# Variants of a minibinder against a VRR-NUC domain-containing protein

The target is a VRR-NUC domain-containing protein from Pirellulaceae.

Target sequence: MFRFNVSVHARPRSMQLGPIVAIRGLRLQTLSVSPAALGEPMGASFEVAQSHLNELPRMFFEPDGSFVWVGEVGDLKPWQVDGVVYDRNASLHVVEMKGSCSETAFDTLLSAFGWPGTDLIFQLTDEGVFIDEGEFRRFAVVR

Starting minibinder: GIQEALNGLVDELRGVFEAKKAELSAMPGVSEESKENMRRARQALSETKLIVIEMEESPPGEWAGKLERIRELTEEFYELIAAN

Here is the predicted structure of the unmutated complex.
Amino acid sequence: MFRFNVSVHARPRSMQLGPIVAIRGLRLQTLSVSPAALGEPMGASFEVAQSHLNELPRMFFEPDGSFVWVGEVGDLKPWQVDGVVYDRNASLHVVEMKGSCSETAFDTLLSAFGWPGTDLIFQLTDEGVFIDEGEFRRFAVVR
Amino acid sequence: GIQEALNGLVDELRGVFEAKKAELSAMPGVSEESKENMRRARQALSETKLIVIEMEESPPGEWAGKLERIRELTEEFYELIAAN
Repeated sequence: MFRFNVSVHARPRSMQLGPIVAIRGLRLQTLSVSPAALGEPMGASFEVAQSHLNELPRMFFEPDGSFVWVGEVGDLKPWQVDGVVYDRNASLHVVEMKGSCSETAFDTLLSAFGWPGTDLIFQLTDEGVFIDEGEFRRFAVVR
Repeated sequence: GIQEALNGLVDELRGVFEAKKAELSAMPGVSEESKENMRRARQALSETKLIVIEMEESPPGEWAGKLERIRELTEEFYELIAAN
């Protein structure tokens, strides 16, 4: 089970390692990312992401780019993901997401945003740091 | 700081957008004009968010142009919301 509050971005062509930080008992390798480098598209259009997400059961994707994805009724661990996609010139540039889901459900969400064809990085909203996918998956795990 | 103020602006625009979306969703039938106004408002909100991200580490010499663009987008956003 993953739990997160995150902004998802395309991995910049050039970036440097940031400091290693301790968050919730984990040592995370951060990334130092300039604003100019965050301008890359994620490799999916708004319309493609909308089409993919609208096929998912219990996904409520609105024309405004907001979405809510809800777990099955009666699940022992109920889950939900709230998100918003932001686009420029019809290409996604940032996806904000908050909630919890399985790793498989998370992969399904990322695939709608151009993953794995586009490498992604993750800004932890509460902590304000950028980390790569591997570090994010270590951070997001909840027992 | 200016970054905190800009993040607050984006949060405000999003809150206004979500409130109007909820209002329209409760109505029997939404006109095509209202749907288009909301689509354009979302685009303005998206562009504002992206410019705020770009400003986070931009040199101060670039701030005036970006702030002017944000002001224009914010005005457009509120005009579109009010047109519903």

All structures and binding effects described here are inferred by computation, not observed in experiments.

## E47Q and E54Y

The variant carrying E47Q and E54Y is predicted to bind worse than the starting design, which remains the reference. Both glutamates sit on the binder's helix 2 and form salt bridges with target Arg88. Neutral replacements plausibly cost that attraction, but the variant cannot be placed reliably on the target, and neither mutation can be blamed alone.

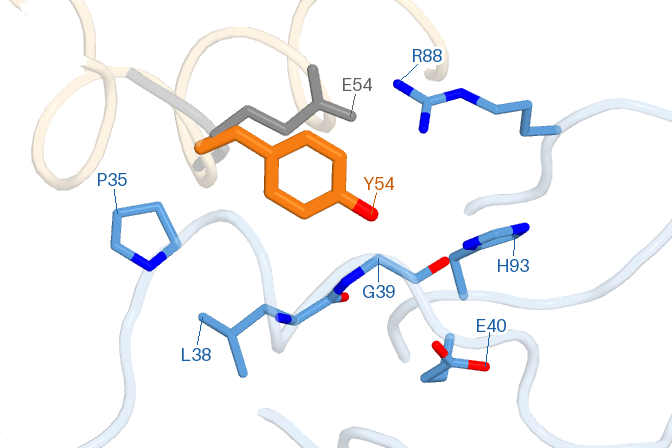
E54Y laid onto the reference pose, with the old side chain gray, the new one orange, and target residues including Pro35, Leu38 and Arg88 blue. These views use one predicted model apiece and draw its polar contacts as dashes; the text goes by what most predictions agree on, which may be fewer bonds.

## L50Q

L50Q, also on helix 2, is expected to give a weaker binder. Leu50 rests against target Arg88, His93 and Val94, whereas the glutamine variant has no dependable binding pose. A polar amide is probably a poor substitute where leucine offers a nonpolar packing surface.

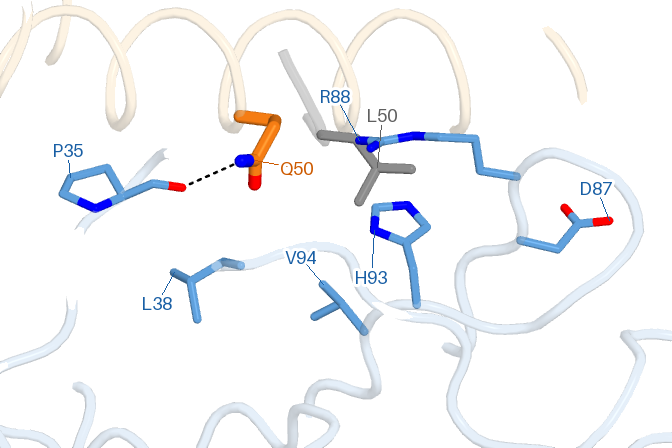
L50Q with target Arg88, His93 and Val94.

## R42W

With R42W, the design is predicted to bind worse. Arg42 of helix 2 packs against target Phe46 and Asp64 and pairs with target Asp87. The new complex is too uncertain to interpret, but a rigid, neutral indole could supply neither arginine's flexible reach nor its charge.

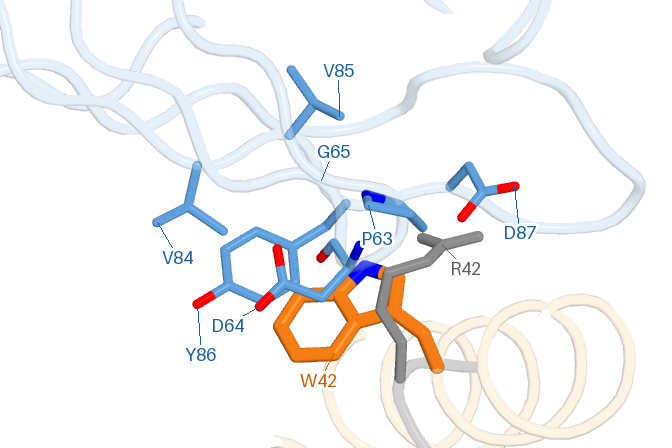
R42W near target Asp64, Tyr86 and Asp87.

## E57L

The E57L variant is predicted to bind much better and becomes the reference. At the end of helix 2, Glu57 touches only target Pro35. Leucine keeps that contact and adds target Leu38 and Phe130. These residues form a hydrophobic patch, and covering it with an aliphatic side chain in place of a carboxylate likely explains the gain.

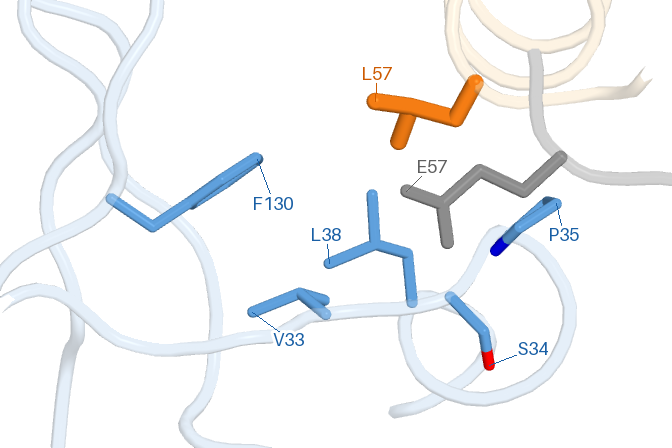
E57L beside target Pro35, Leu38 and Phe130.

## N37R and S58M

Adding N37R and S58M is expected to make a stronger binder, and both are carried forward. Position 37 on helix 2 has no lasting target contact with either side chain. In the loop after that helix, Ser58 only grazes target Pro35, while methionine packs against it. Binder Glu47 also gains packing with target Arg88. The contacts point to methionine, though this pair alone cannot establish that.

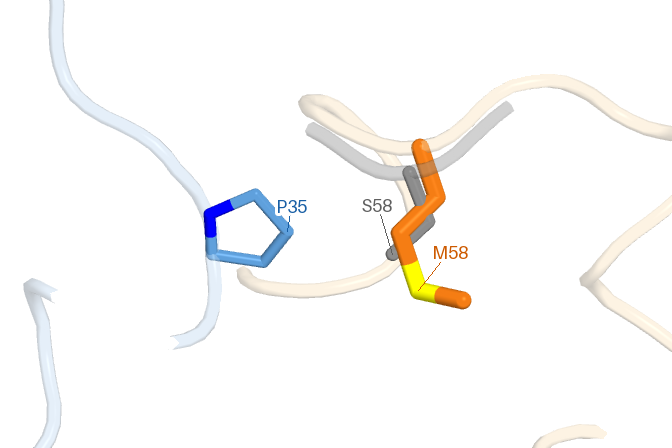
S58M next to target Pro35.

## E18N and E54D

E18N with E54D is predicted to bind about as well as the reference, which is kept. On helix 1, Glu18 lies close to the like charges of target Glu62 and Asp64. Asparagine removes that charge while still hydrogen bonding to Asp64. Meanwhile, the binder's shorter Asp54 loses the salt bridge to target Arg88. A benefit and a cost may be cancelling.

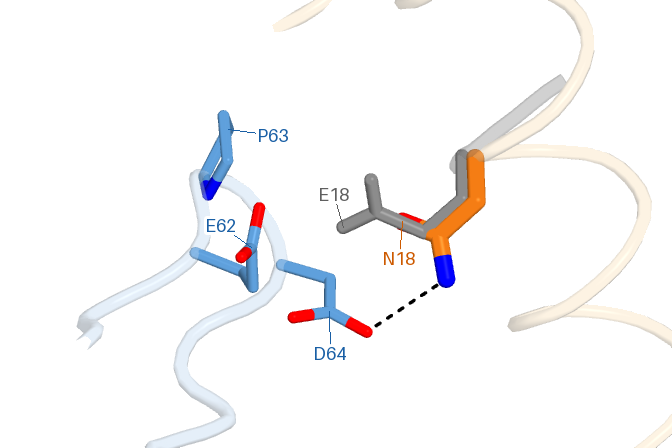
E18N with target Glu62, Pro63 and Asp64.

## E47S and L50F

Combining E47S and L50F is expected to give a much weaker binder. In the reference, Glu47 pairs with target Arg88, and Leu50 nestles among target Tyr86, Arg88, His93 and Val94. Serine gives up the charge, and phenylalanine may be too bulky for the leucine site. Without a trustworthy model of the complex, both explanations are tentative.

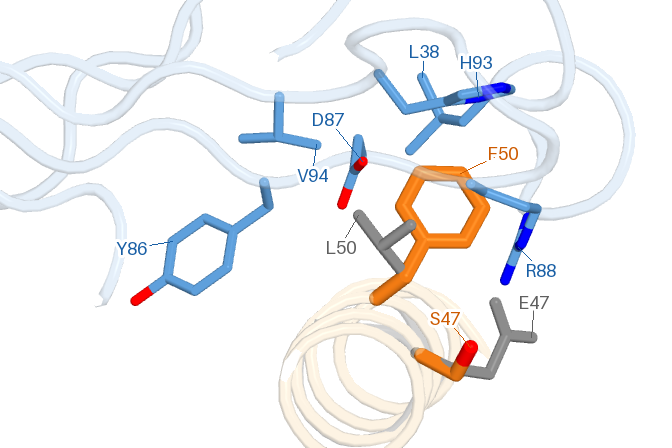
L50F and E47S laid onto the reference pose, near target Tyr86, Arg88, His93 and Val94.

## F17Y and A64E

The variant with F17Y and A64E is predicted to bind worse. Phe17 on helix 1 lies against target Pro63 and Asp64, and tyrosine retains only the Asp64 contact. The binder's own position 64, on helix 3, makes no steady contact before or after. Lost proline packing is the visible candidate, although an indirect effect of A64E is possible.

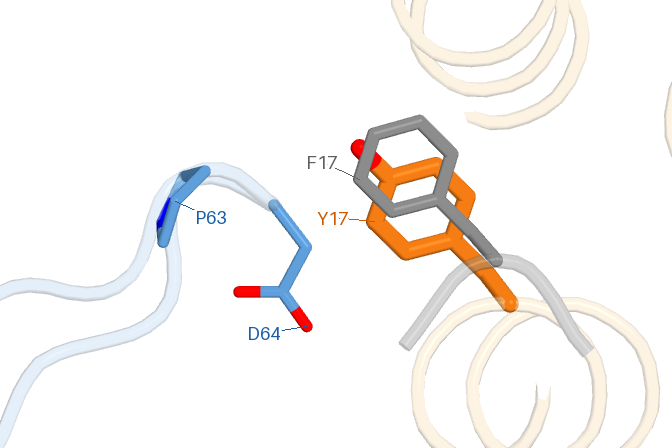
F17Y beside target Pro63 and Asp64.

## E18R and L57E

Together, E18R and L57E leave predicted binding about the same, so the reference stands. Binder Arg18 replaces a like-charge encounter with a salt bridge to target Asp64 and a hydrogen bond to target Ser66. Binder Glu57 gives up target Leu38 and Phe130. Since leucine there was a large predicted gain, the even result suggests that a positive charge at position 18 compensates.

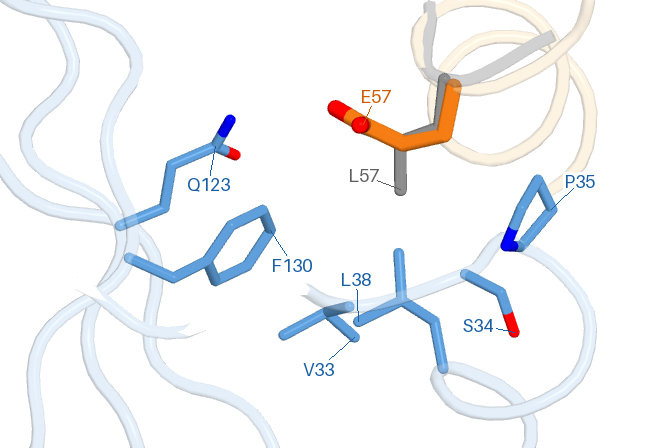
L57E with target Pro35, Leu38, Gln123 and Phe130.

## E47V

On its own, E47V is predicted to make binding much worse. Valine still packs against target Arg88 but cannot form a salt bridge, and binder Glu54 loses its bridge to that arginine too. New contacts elsewhere, such as binder Arg14 against target Val84, apparently cannot compensate. Arg88 seems to need a charged partner here, beyond simple packing.

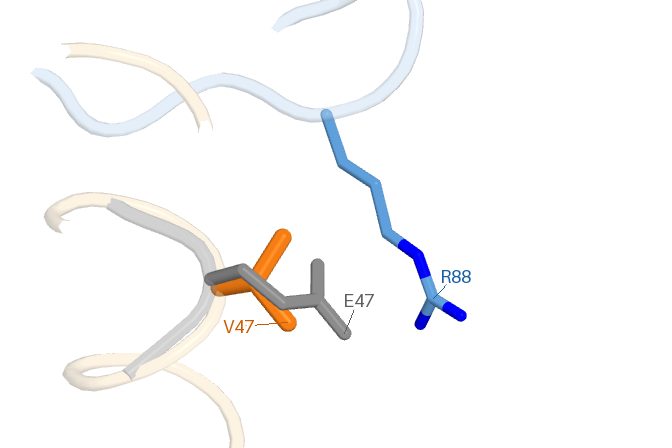
E47V next to target Arg88.

## F17Y and E47W

F17Y paired with E47W is expected to yield a much weaker binder. The mutations alter the ring that meets target Pro63 and Asp64 and remove a carboxylate that pairs with target Arg88. No reliable pose emerges, so the new contacts are unknown, but the result agrees with the earlier substitutions at both positions.

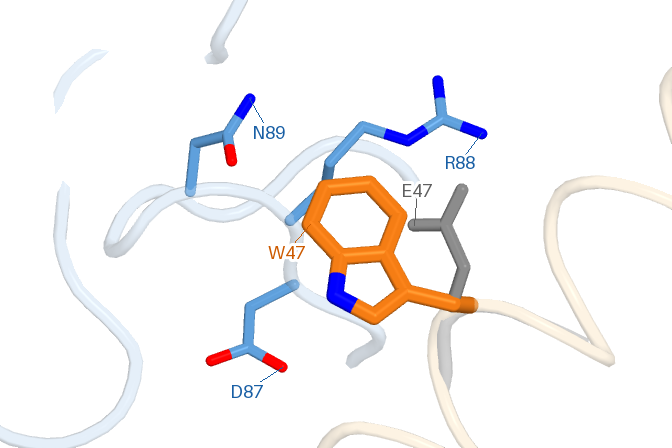
E47W laid onto the reference pose, with target Asp87, Arg88 and Asn89.

## F17W and I53A

With F17W and I53A, the design is predicted to bind much worse. Ile53 on helix 2 contacts target Val94, and alanine may leave a gap there. Tryptophan may also fit less well than phenylalanine against target Pro63 and Asp64. The variant's placement is uncertain, and the two effects cannot be separated.

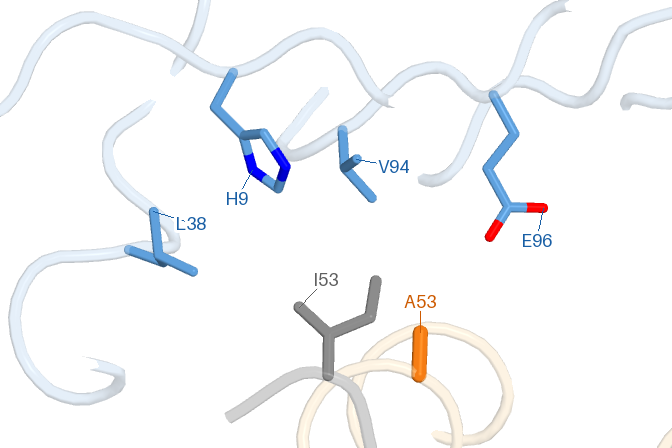
I53A among target His9, Leu38, Val94 and Glu96.

## E18K and R39K

The variant with E18K and R39K is predicted to bind much better and becomes the reference. Where binder Glu18 faced like charges, Lys18 forms salt bridges with both target Glu62 and Asp64 and hydrogen bonds to target Ser66. On helix 2, Arg39 has no steady contact, and lysine there merely brushes the target's Glu47. Turning repulsion into attraction at position 18 is the likelier cause, though it is not tested alone.

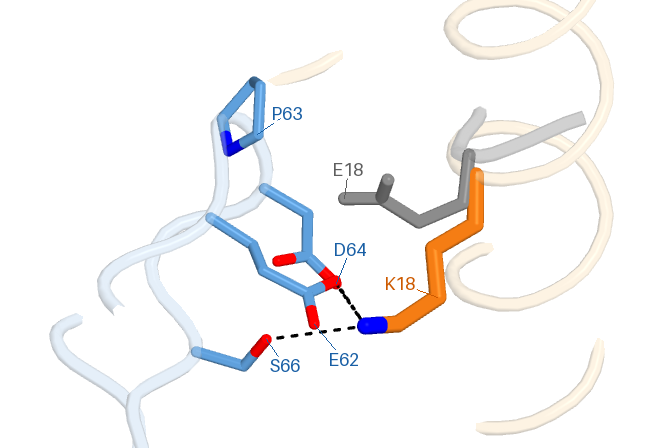
E18K with target Glu62, Asp64 and Ser66.

## L57E

L57E alone is expected to give a weaker binder. Glutamate keeps the contact with target Pro35 and gains a hydrogen bond to target Gln123, but loses target Leu38 and Phe130. The polar contact apparently does not repay the lost hydrophobic packing, which supports the idea that E18R masked this cost earlier.

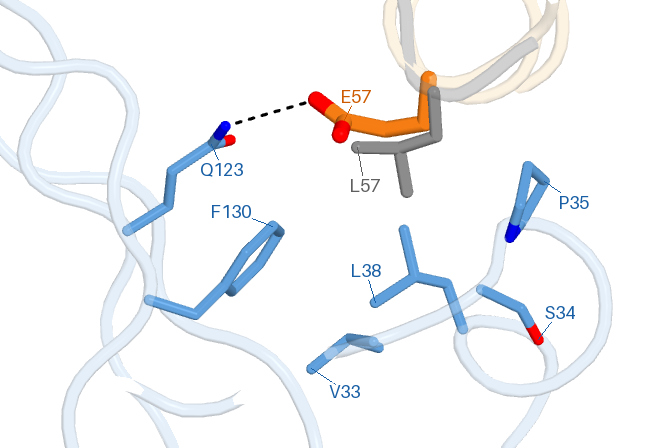
L57E near target Pro35, Leu38, Gln123 and Phe130.

## E54L and L57M

The combination of E54L and L57M is predicted to bind much worse. Binder Leu54 packs against target Pro35 and Leu38, and Met57 extends the old leucine's contacts to target Val33 and Ser34. However, position 54 no longer pairs with target Arg88, and binder Arg14 and Lys18 both lose salt bridges to target Asp64. Broader packing at one end seems to come at the expense of charge pairing across the interface.

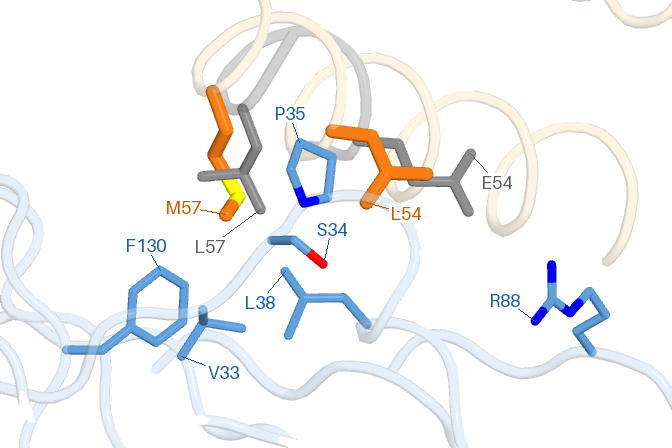
L57M and E54L with target Val33, Pro35, Leu38, Arg88 and Phe130.

## K18Q and E54H

K18Q with E54H is expected to be a weaker binder. Gln18 hydrogen bonds to target Asp64 but lacks lysine's salt bridges, and His54 lies against target Pro35 instead of pairing with target Arg88. Binder Arg14 also loses its bridge to Asp64. Either mutation could contribute, since each trades a charged interaction for a neutral one.

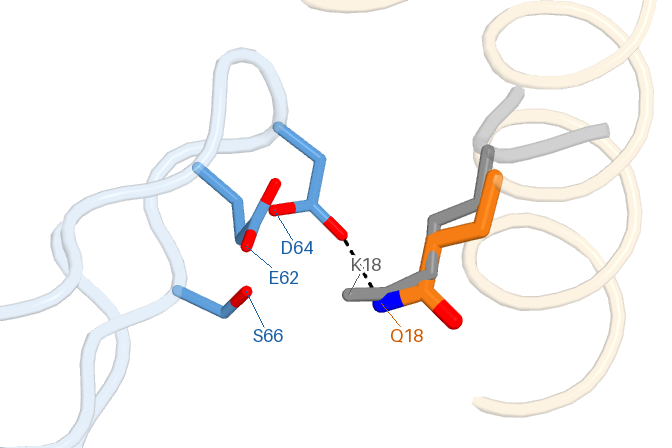
K18Q beside target Glu62, Asp64 and Ser66.

## I51V and I53V

I51V and I53V on helix 2 leave predicted binding essentially unchanged and are not carried forward. Position 51 only skims target Arg88 with either side chain. Val53 touches target Val94 more lightly than isoleucine does, and the binder loses the Arg14 bridge to target Asp64 and the Leu50 contact with target Tyr86. The contacts do not explain why these losses are tolerated.

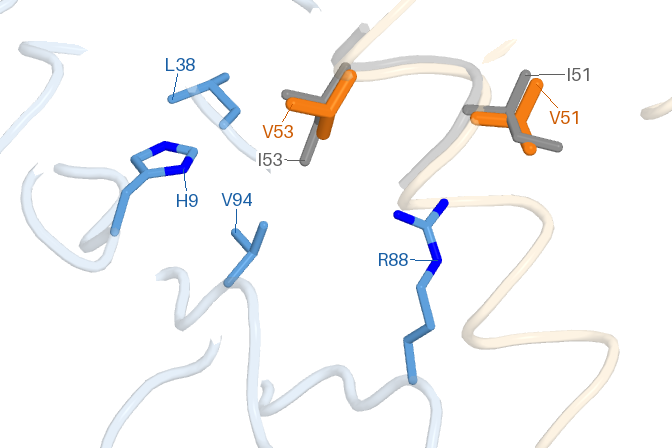
I53V and I51V with target His9, Leu38, Arg88 and Val94.

## F17W and M58F

The variant carrying F17W and M58F is predicted to bind worse. Both new rings keep the old partners, target Pro63 and Asp64 for Trp17 and target Pro35 for Phe58. Binder Lys18, however, loses its salt bridge to Asp64 and its hydrogen bond to target Ser66. The larger indole may disturb its neighbour, though a cost from M58F cannot be excluded.

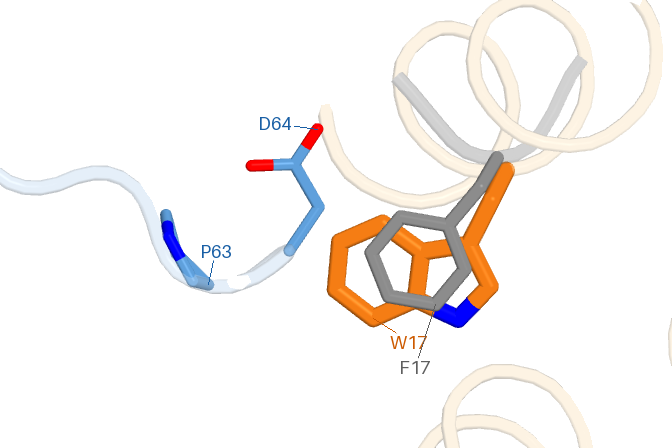
F17W against target Pro63 and Asp64.

## R37N

With R37N, the design is predicted to bind about the same, and the reference keeps its arginine. Neither side chain makes a steady target contact. This suggests that S58M supplied the earlier gain when it arrived with N37R.

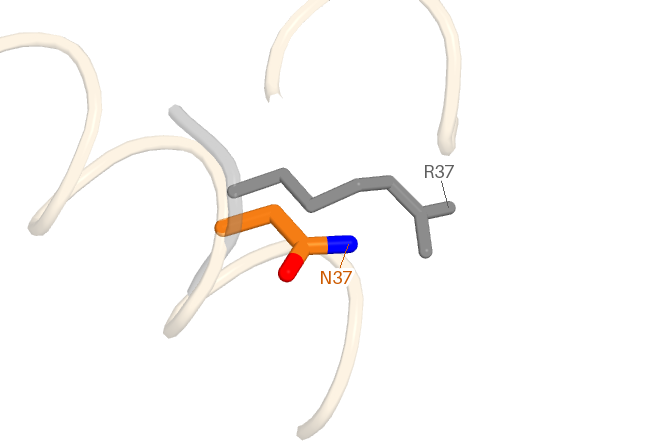
R37N, with no target residue near enough to be drawn.

## The design with E18K, N37R, R39K, E57L and S58M

The best design in the series carries these five mutations and is predicted to bind much better than the start, with a confidently modelled interface.

Final sequence: GIQEALNGLVDELRGVFKAKKAELSAMPGVSEESKERMKRARQALSETKLIVIEMELMPPGEWAGKLERIRELTEEFYELIAAN

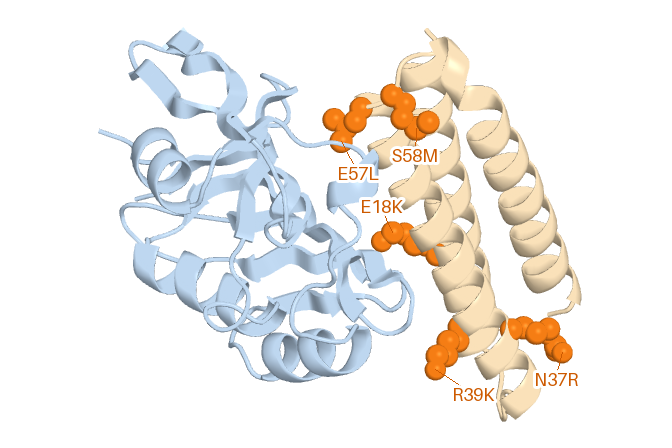
The whole final complex, with the target pale blue, the binder pale orange and side chains that differ from the start as orange spheres.

## What the predictions favor against this target

On binder helix 1, the predictions favor a long, positive side chain at position 18, facing target Glu62 and Asp64, with Arg14 also pairing with Asp64. Next to it, phenylalanine at position 17 suits target Pro63. Variants with larger rings there fare worse, although each carries a second mutation.

Along helix 2, they favor a nonpolar centre flanked by charge pairs. Binder Leu50 and Ile53 cover the area around target Val94, and valine is tolerated at 53. Binder Arg42 pairs with target Asp87, and the unvaried Lys49 with target Glu96. Binder Glu47 and Glu54 share target Arg88, with the clearest evidence for Glu47. At the helix end and in the loop beyond, hydrophobic Leu57 covers target Pro35, Leu38 and Phe130, and Met58 adds packing against Pro35. Binder positions 37 and 51 appear to matter little.

The predictions disfavor an acid at binder position 18 or 57, a polar residue at 50, tryptophan at 42, loss of the charge at 47, and extra hydrophobic contact gained at the price of salt bridges.